Single substitutions in a minibinder against a Psychromonas phage tail assembly protein

Target, a phage tail assembly protein from Psychromonas (possibly one domain of it): MVNKITKKVELIKPIDVEEGEPIKSVELREPRAGEMRGLSFTNIMQLDVDTMTVLIPRISDLTERQMLNLSPVNMTPLFTGVVGFFVHIDSPSE

Starting binder, 86 residues: SPEDELSPEEEAELESYKREVDRYLDEVEKELPRLAREIREALEYLERRASPRNAYNLYFFVVKHFEKFGSGEEAVKVLLKTLRDI

Predicted structure:
Amino acid sequence: MVNKITKKVELIKPIDVEEGEPIKSVELREPRAGEMRGLSFTNIMQLDVDTMTVLIPRISDLTERQMLNLSPVNMTPLFTGVVGFFVHIDSPSE
Amino acid sequence: SPEDELSPEEEAELESYKREVDRYLDEVEKELPRLAREIREALEYLERRASPRNAYNLYFFVVKHFEKFGSGEEAVKVLLKTLRDI
């Protein structure tokens, strides 16, 4: 848990919740094999909405319902935050 | 590593993606010259350190980001932040 790679994404438009303060930021966890089950790397890299709607609830505190109601302006920071986990520049096996 | 190598088709796609990114950044430069320069610098830094496979994935992502979110200031700032966080 403590050693898990995470990333905080600031939302453009806070997400209203039934109880409590609106959500202003989302903590995304680095996806592992379990969260990737049934999903395609290519679909993630092309910012596919259906794929992100499934993946983001698996790696954050957002629910699928919240993703289905997500303001389009929030897709930019959330989806690109996810993709950042998959673009990997260090080439350890040179 | 065989999985890091690009097929001839993927090599051609990578070159096409680079041209598309260049076109998008030329348009960004017209209104946001500093952001366009910073993105080009970030891409150069990352590409210089990337395997062929990672460079392919990087440019594929950048093209898709422009296609989906556009070239406006907010989208371009998010793109730049992501490239720098990589």
């Amino acid at each position: 848990m403590v050693n898990k790679i995470t990333k905080k994404v600031e939302l453009i438009k806070p997400i209203d919740v039934e109880e409590g303060e609106p959500i202003k930021s989302v903590e995304l966890r680095e996806p592992r094999a379990g969260e990737m089950r049934g999903l395609s790397f290519t679909n993630i890299m092309q910012l596919d909405v259906d794929t992100m709607t499934v993946l983001i609830p698996r790696i954050s505190d957002l629910t699928e319902r919240q993703m289905l109601n997500l303001s389009p302006v929030n897709m930019t920071p959330l989806f690109t935050g996810v993709v950042g986990f998959f673009v990997h520049i260090d080439s350890p096996s040179e | 590593s065989p999985e890091d190598e690009l097929s001839p088709e993927e090599e051609a796609e990578l070159e096409s993606y680079k041209r598309e990114v260049d076109r998008y950044l030329d348009e960004v430069e017209k209104e946001l010259p500093r952001l366009a320069r910073e993105i080009r610098e970030a891409l150069e830094y990352l590409e210089r350190r990337a395997s062929p496979r990672n460079a392919y994935n990087l440019y594929f992502f950048v093209v898709k980001h422009f296609e989906k979110f556009g070239s406006g200031e907010e989208a371009v700032k998010v793109l730049l932040k992501t490239l720098r966080d990589i």

All structures and binding effects described here were predicted by computation, and none was measured.

Step 1. The predicted effect of N57Y, in binder helix 3, was negative. Tyrosine lay against target Phe41, as asparagine had, so the larger ring found no new partner. Elsewhere, binder Lys68 gained a hydrogen bond to the backbone of target Leu47, while binder Glu74 lost contact with target Ile12. These shifts did not clearly explain the result. The starting design remained the baseline, the best design so far.

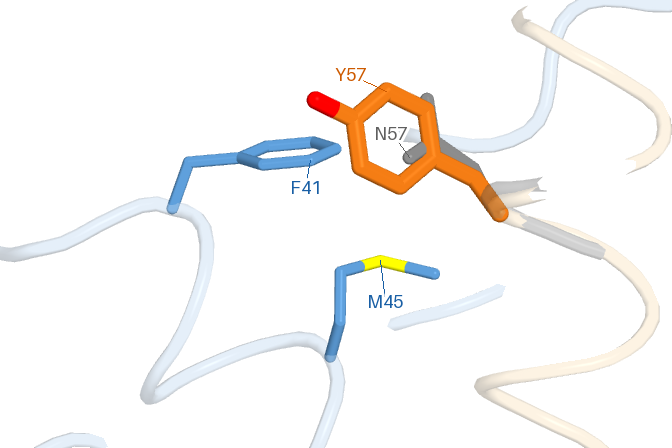
N57Y near target Phe41 and Met45, with the old side chain in gray, the new one in orange and target residues in blue. Here and below, any dashes link polar atoms that lie close in one sampled model; the text goes by what most predictions agree on, which may be fewer bonds.

Step 2. A75N, in helix 4, was predicted to be neutral. Alanine had only grazed target Thr76, whereas asparagine rested against it and formed a hydrogen bond. Binder Val78 also reached target Pro77, and binder Thr82 hydrogen-bonded to target Thr80. The new polar bonds may have done little more than replace bonds to water. Ala75 was retained.

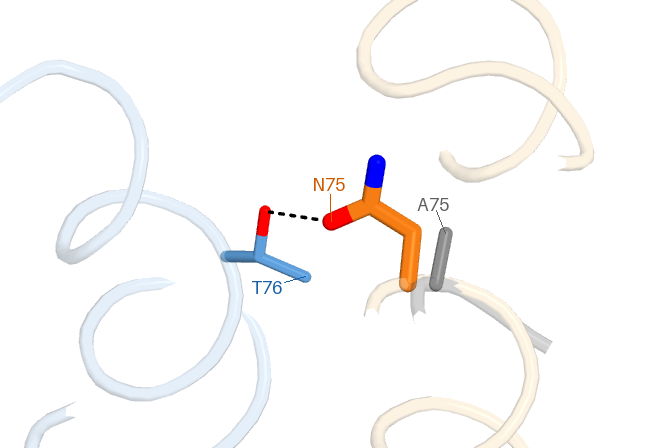
A75N near target Thr76.

Step 3. L58D, in helix 3, was computed to be strongly unfavorable. Leucine had made a nonpolar contact with target Val87, but with aspartate the binder could not be placed reliably on the target. Burying a charge beside valine would probably be costly, and aspartate may also have destabilized the helix. Leu58 stayed.

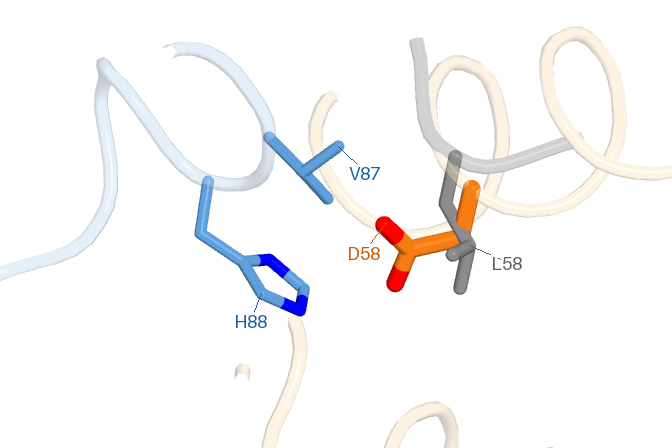
L58D near target Val87 and His88.

Step 4. For K68I, in helix 3, the predicted effect was negative. Lysine had touched both Leu47 and Phe79 of the target, while isoleucine reached only Leu47. The long, flexible lysine chain apparently covered this nonpolar surface better than a shorter, branched one. The substitution was discarded.

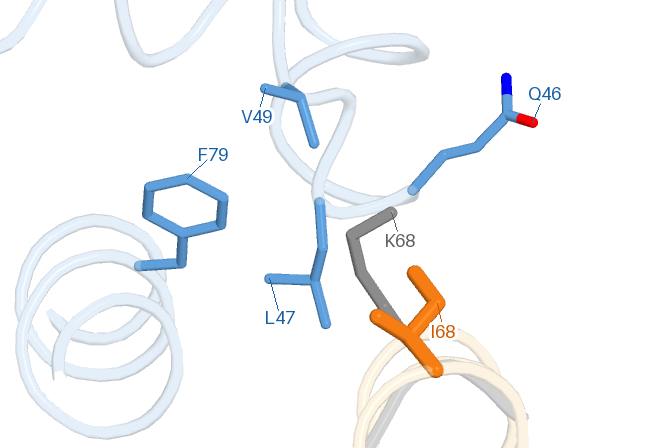
K68I near target Gln46, Leu47, Val49 and Phe79.

Step 5. F60A, in helix 3, was predicted to be highly deleterious. The phenyl ring had lain across target Met45 and Gln46, and alanine kept no consistent contact with the target. The shifts at binder Lys68 and Glu74 seen in step 1 recurred. The ring probably supplied a major piece of buried surface, and it was retained.

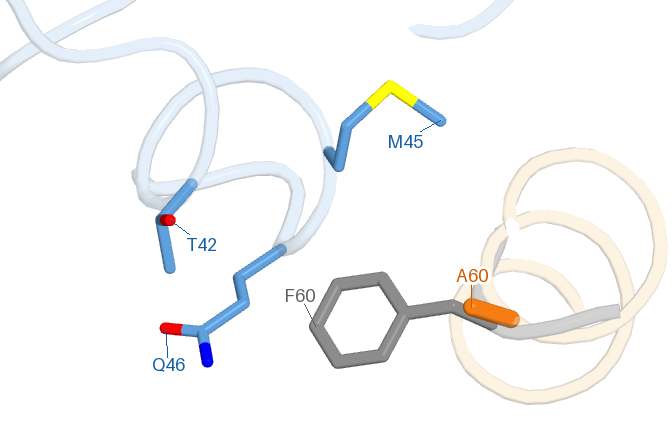
F60A near target Thr42, Met45 and Gln46.

Step 6. V78I, in helix 4, was computed to be favorable. Isoleucine preserved valine's contacts with target Thr76 and Thr80 and added one with Pro77. Its extra carbon plausibly filled a small gap beside the proline ring without changing the side chain's nonpolar character. This design became the baseline.

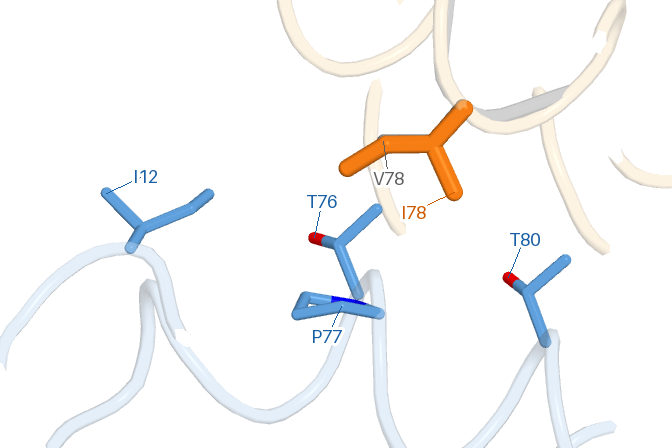
V78I near target Ile12, Thr76, Pro77 and Thr80.

Step 7. The predicted effect of H65F, in helix 3, was positive. Histidine had touched target Thr80 and hydrogen-bonded to it. Phenylalanine gave up that bond but spanned both Thr76 and Thr80, while binder Ile78 lost contact with Thr80. Threonine offers a methyl group as well as a hydroxyl, and broader nonpolar coverage seemed to outweigh the polar bond. H65F joined V78I in the baseline.

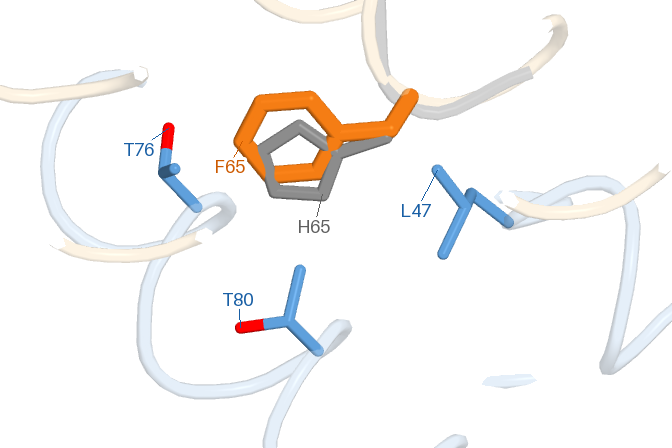
H65F near target Leu47, Thr76 and Thr80.

Step 8. Repeated on the updated baseline, A75N was again predicted to be neutral. Asparagine once more turned a marginal contact with target Thr76 into a closer, hydrogen-bonded one. That bond thus appeared to be worth little in either background, and it was not carried forward.

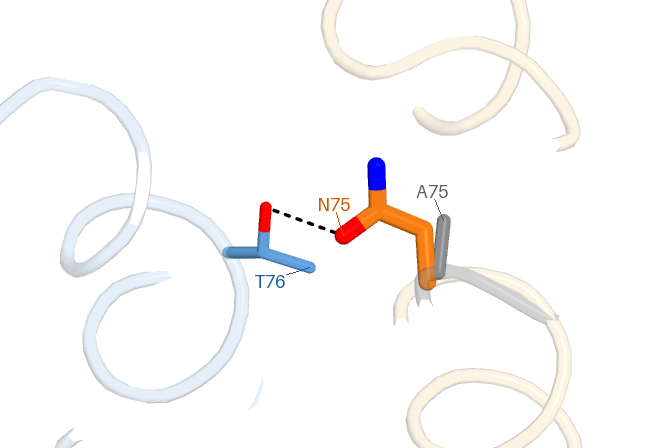
A75N near target Thr76.

Step 9. R49Q, in helix 2, was computed to make essentially no difference. Arginine had leaned on target Pro92, and glutamine met Ile89 instead. One contact near the target's C terminus was exchanged for another, and the positive charge seemed dispensable. The baseline kept Arg49.

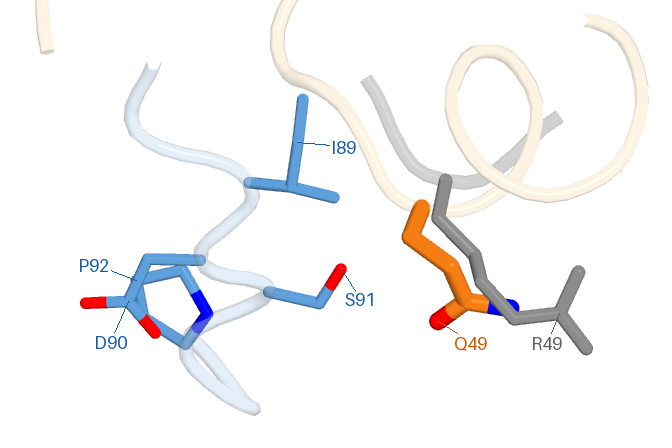
R49Q near target Ile89, Asp90, Ser91 and Pro92.

Step 10. F69K, in helix 3, was predicted to be deleterious. Phenylalanine had nestled among target Leu47, Met75, Thr76 and Phe79. Lysine kept Leu47 and Thr76, hydrogen-bonding to the latter, but lost Met75 and Phe79. Binder Lys68 moved from target Leu47 to Gln46, where it bonded to the backbone. The new polar bonds apparently could not replace a ring in this largely hydrophobic patch, and Phe69 stayed.

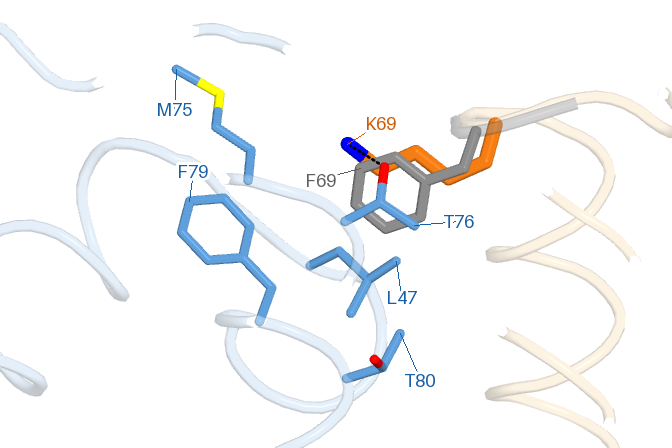
F69K near target Leu47, Met75, Thr76, Phe79 and Thr80.

Step 11. The predicted effect of A75S was negligible. Serine, like alanine, only brushed target Thr76. Together with the asparagine results, this suggested a peripheral position that tolerated small polar groups without benefiting from them. The baseline was unchanged.

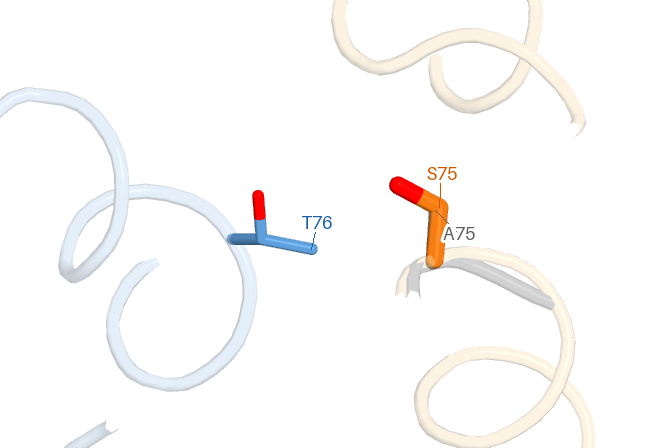
A75S near target Thr76.

Step 12. A50R, in the loop after helix 2, was computed to be unfavorable. Alanine had scarcely reached target Ile89. Arginine extended along Val87, His88 and Ile89 and hydrogen-bonded to the His88 backbone, but binder Asn54 lost its own bond to that backbone. Arginine may simply have displaced an existing partner while bringing a charge close to nonpolar residues. It was not kept.

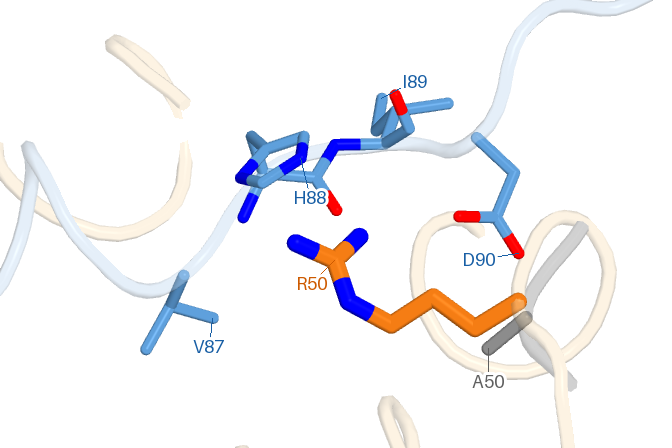
A50R near target Val87, His88, Ile89 and Asp90.

Step 13. R49L was predicted to be neutral. Leucine traded arginine's contact with target Pro92 for one with Ile89, just as glutamine had. A hydrophobic side chain therefore seemed to offer no advantage over a polar one here, and Arg49 remained.

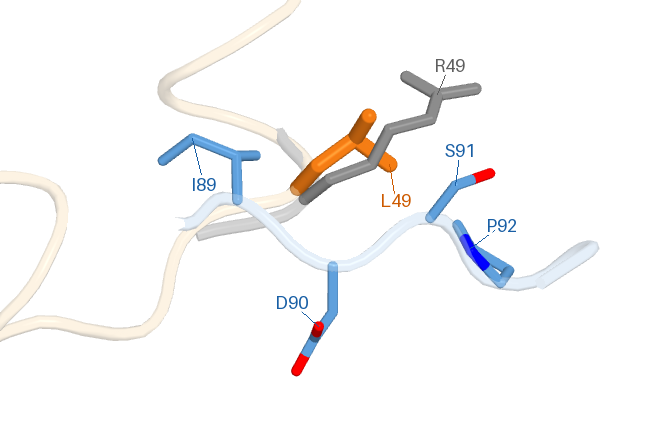
R49L near target Ile89, Asp90, Ser91 and Pro92.

Step 14. At the binder's C terminus, I86Y had a negative predicted effect. Isoleucine had sat against target Val87 and Ile89, whereas tyrosine kept Val87 and exchanged Ile89 for Gly84. Glycine has no side chain to bury, so the ring may have fitted less snugly than the compact aliphatic group. Ile86 was retained.

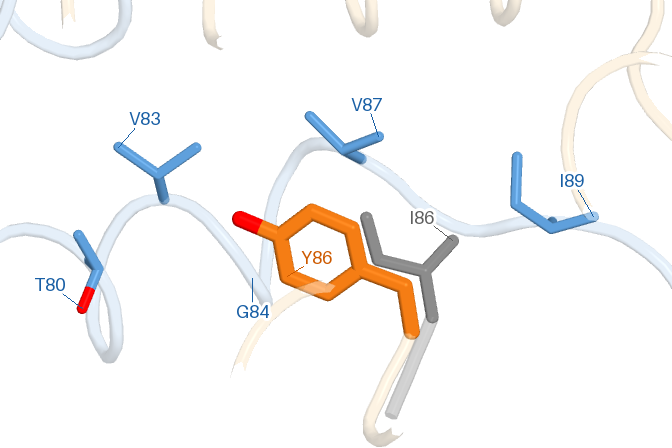
I86Y near target Thr80, Val83, Gly84, Val87 and Ile89.

Step 15. R49V was computed to be neither favorable nor unfavorable. Valine lost arginine's contact with target Pro92 and only skimmed Ile89, which binder Ala50 and Asn54 now touched. Charged, polar and nonpolar residues had all fared alike at position 49, implying that its side chain contributed little. The baseline stood.

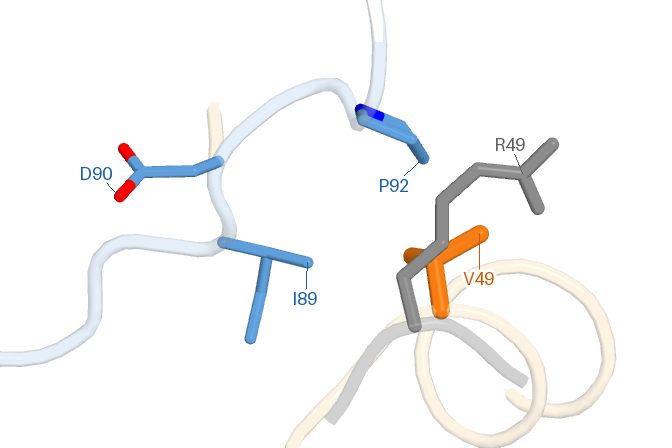
R49V near target Ile89, Asp90 and Pro92.

Step 16. F65L was predicted to be deleterious. Leucine held target Thr80 but lost Thr76, although binder Ile78 regained its contact with Thr80. Both histidine and leucine had missed Thr76, which suggested that phenylalanine's advantage lay in covering both threonines and not in hydrophobicity alone. Phe65 stayed.

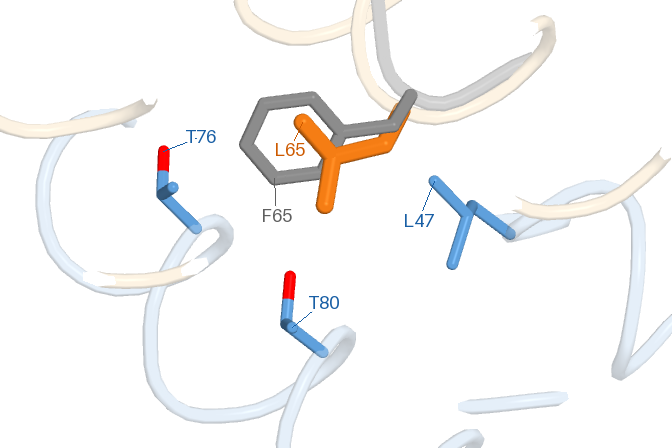
F65L near target Leu47, Thr76 and Thr80.

Step 17. For A50M, the predicted effect was positive. Where alanine had only approached target Ile89, methionine settled against both His88 and Ile89. The backbone of binder Arg49 gained a hydrogen bond to that of target Asp90, and binder Ile86 shifted from target Ile89 to His88. Methionine probably suited this loop because it offered reach without arginine's charge and left the bond from binder Asn54 intact. A50M entered the baseline.

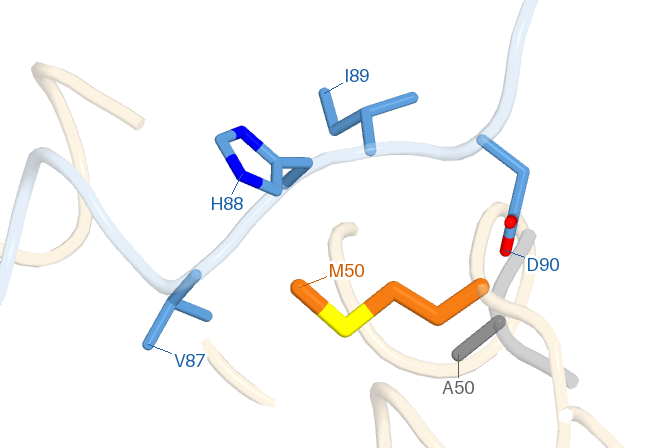
A50M near target Val87, His88, Ile89 and Asp90.

Step 18. M50L was computed to be unfavorable. Leucine kept target Ile89 but lost methionine's contact with His88. In addition, binder Leu58 parted from target Val87, and binder Ile86 from target His88. The shorter, branched side chain may have seated this whole target loop less well. Met50 was retained.

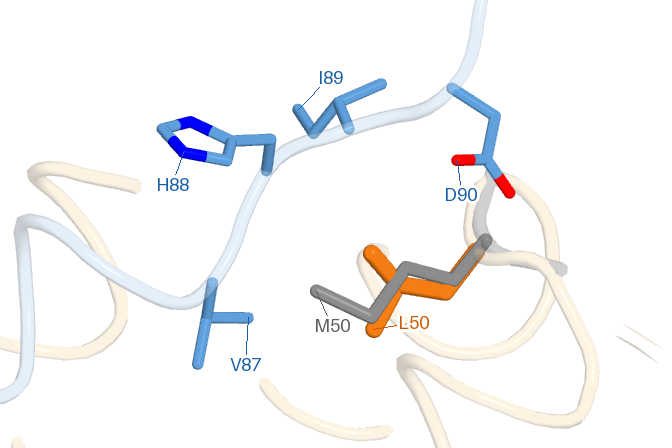
M50L near target Val87, His88, Ile89 and Asp90.

The best design overall carried A50M+H65F+V78I. It was predicted to be far better than the starting binder, and its interface was modelled with confidence.

Final binder: SPEDELSPEEEAELESYKREVDRYLDEVEKELPRLAREIREALEYLERRMSPRNAYNLYFFVVKFFEKFGSGEEAVKILLKTLRDI

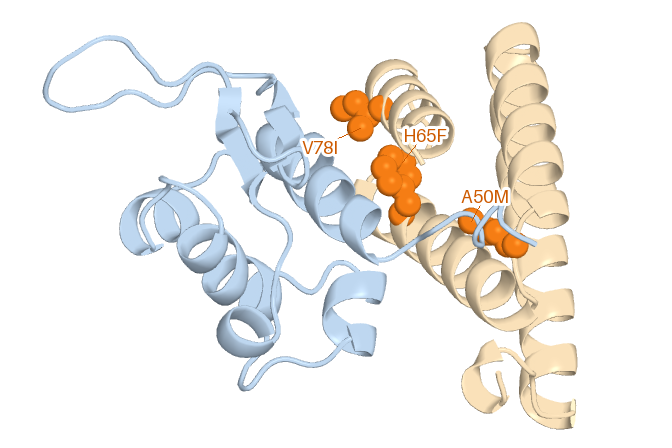
The final complex, with the target in pale blue, the binder in pale orange and side chains that differ from the start as orange spheres.

The predictions favored well-fitted nonpolar side chains across the target's helices and adjoining loop. Binder helix 3 carried most of the interface, with Leu58 against target Val87, Phe60 over Met45 and Gln46, Phe65 across Thr76 and Thr80, and Phe69 among Leu47, Met75, Thr76 and Phe79. Binder Phe61 also contacted target Leu47, Thr80 and Val83, though it was never varied. Around this core, the preferred binder residues were isoleucine at 78 to reach target Pro77, flexible methionine at 50 for target His88 and Ile89, and isoleucine at 86 beside target Val87. Hydrogen bonds from binder residues 49, 51 and 54 to target His88 or Asp90 accompanied these contacts.

The computed outcomes argued most strongly against aspartate at binder position 58 and loss of the ring at 60. They also disfavored positive charge at 50 or 69, leucine in place of Met50 or Phe65, isoleucine in place of Lys68, and tyrosine at 57 or 86. Positions 49 and 75 tolerated every substitution tried. Added hydrogen bonds alone brought no predicted benefit, whereas each retained substitution brought an uncharged, nonpolar side chain into closer or wider contact with the target.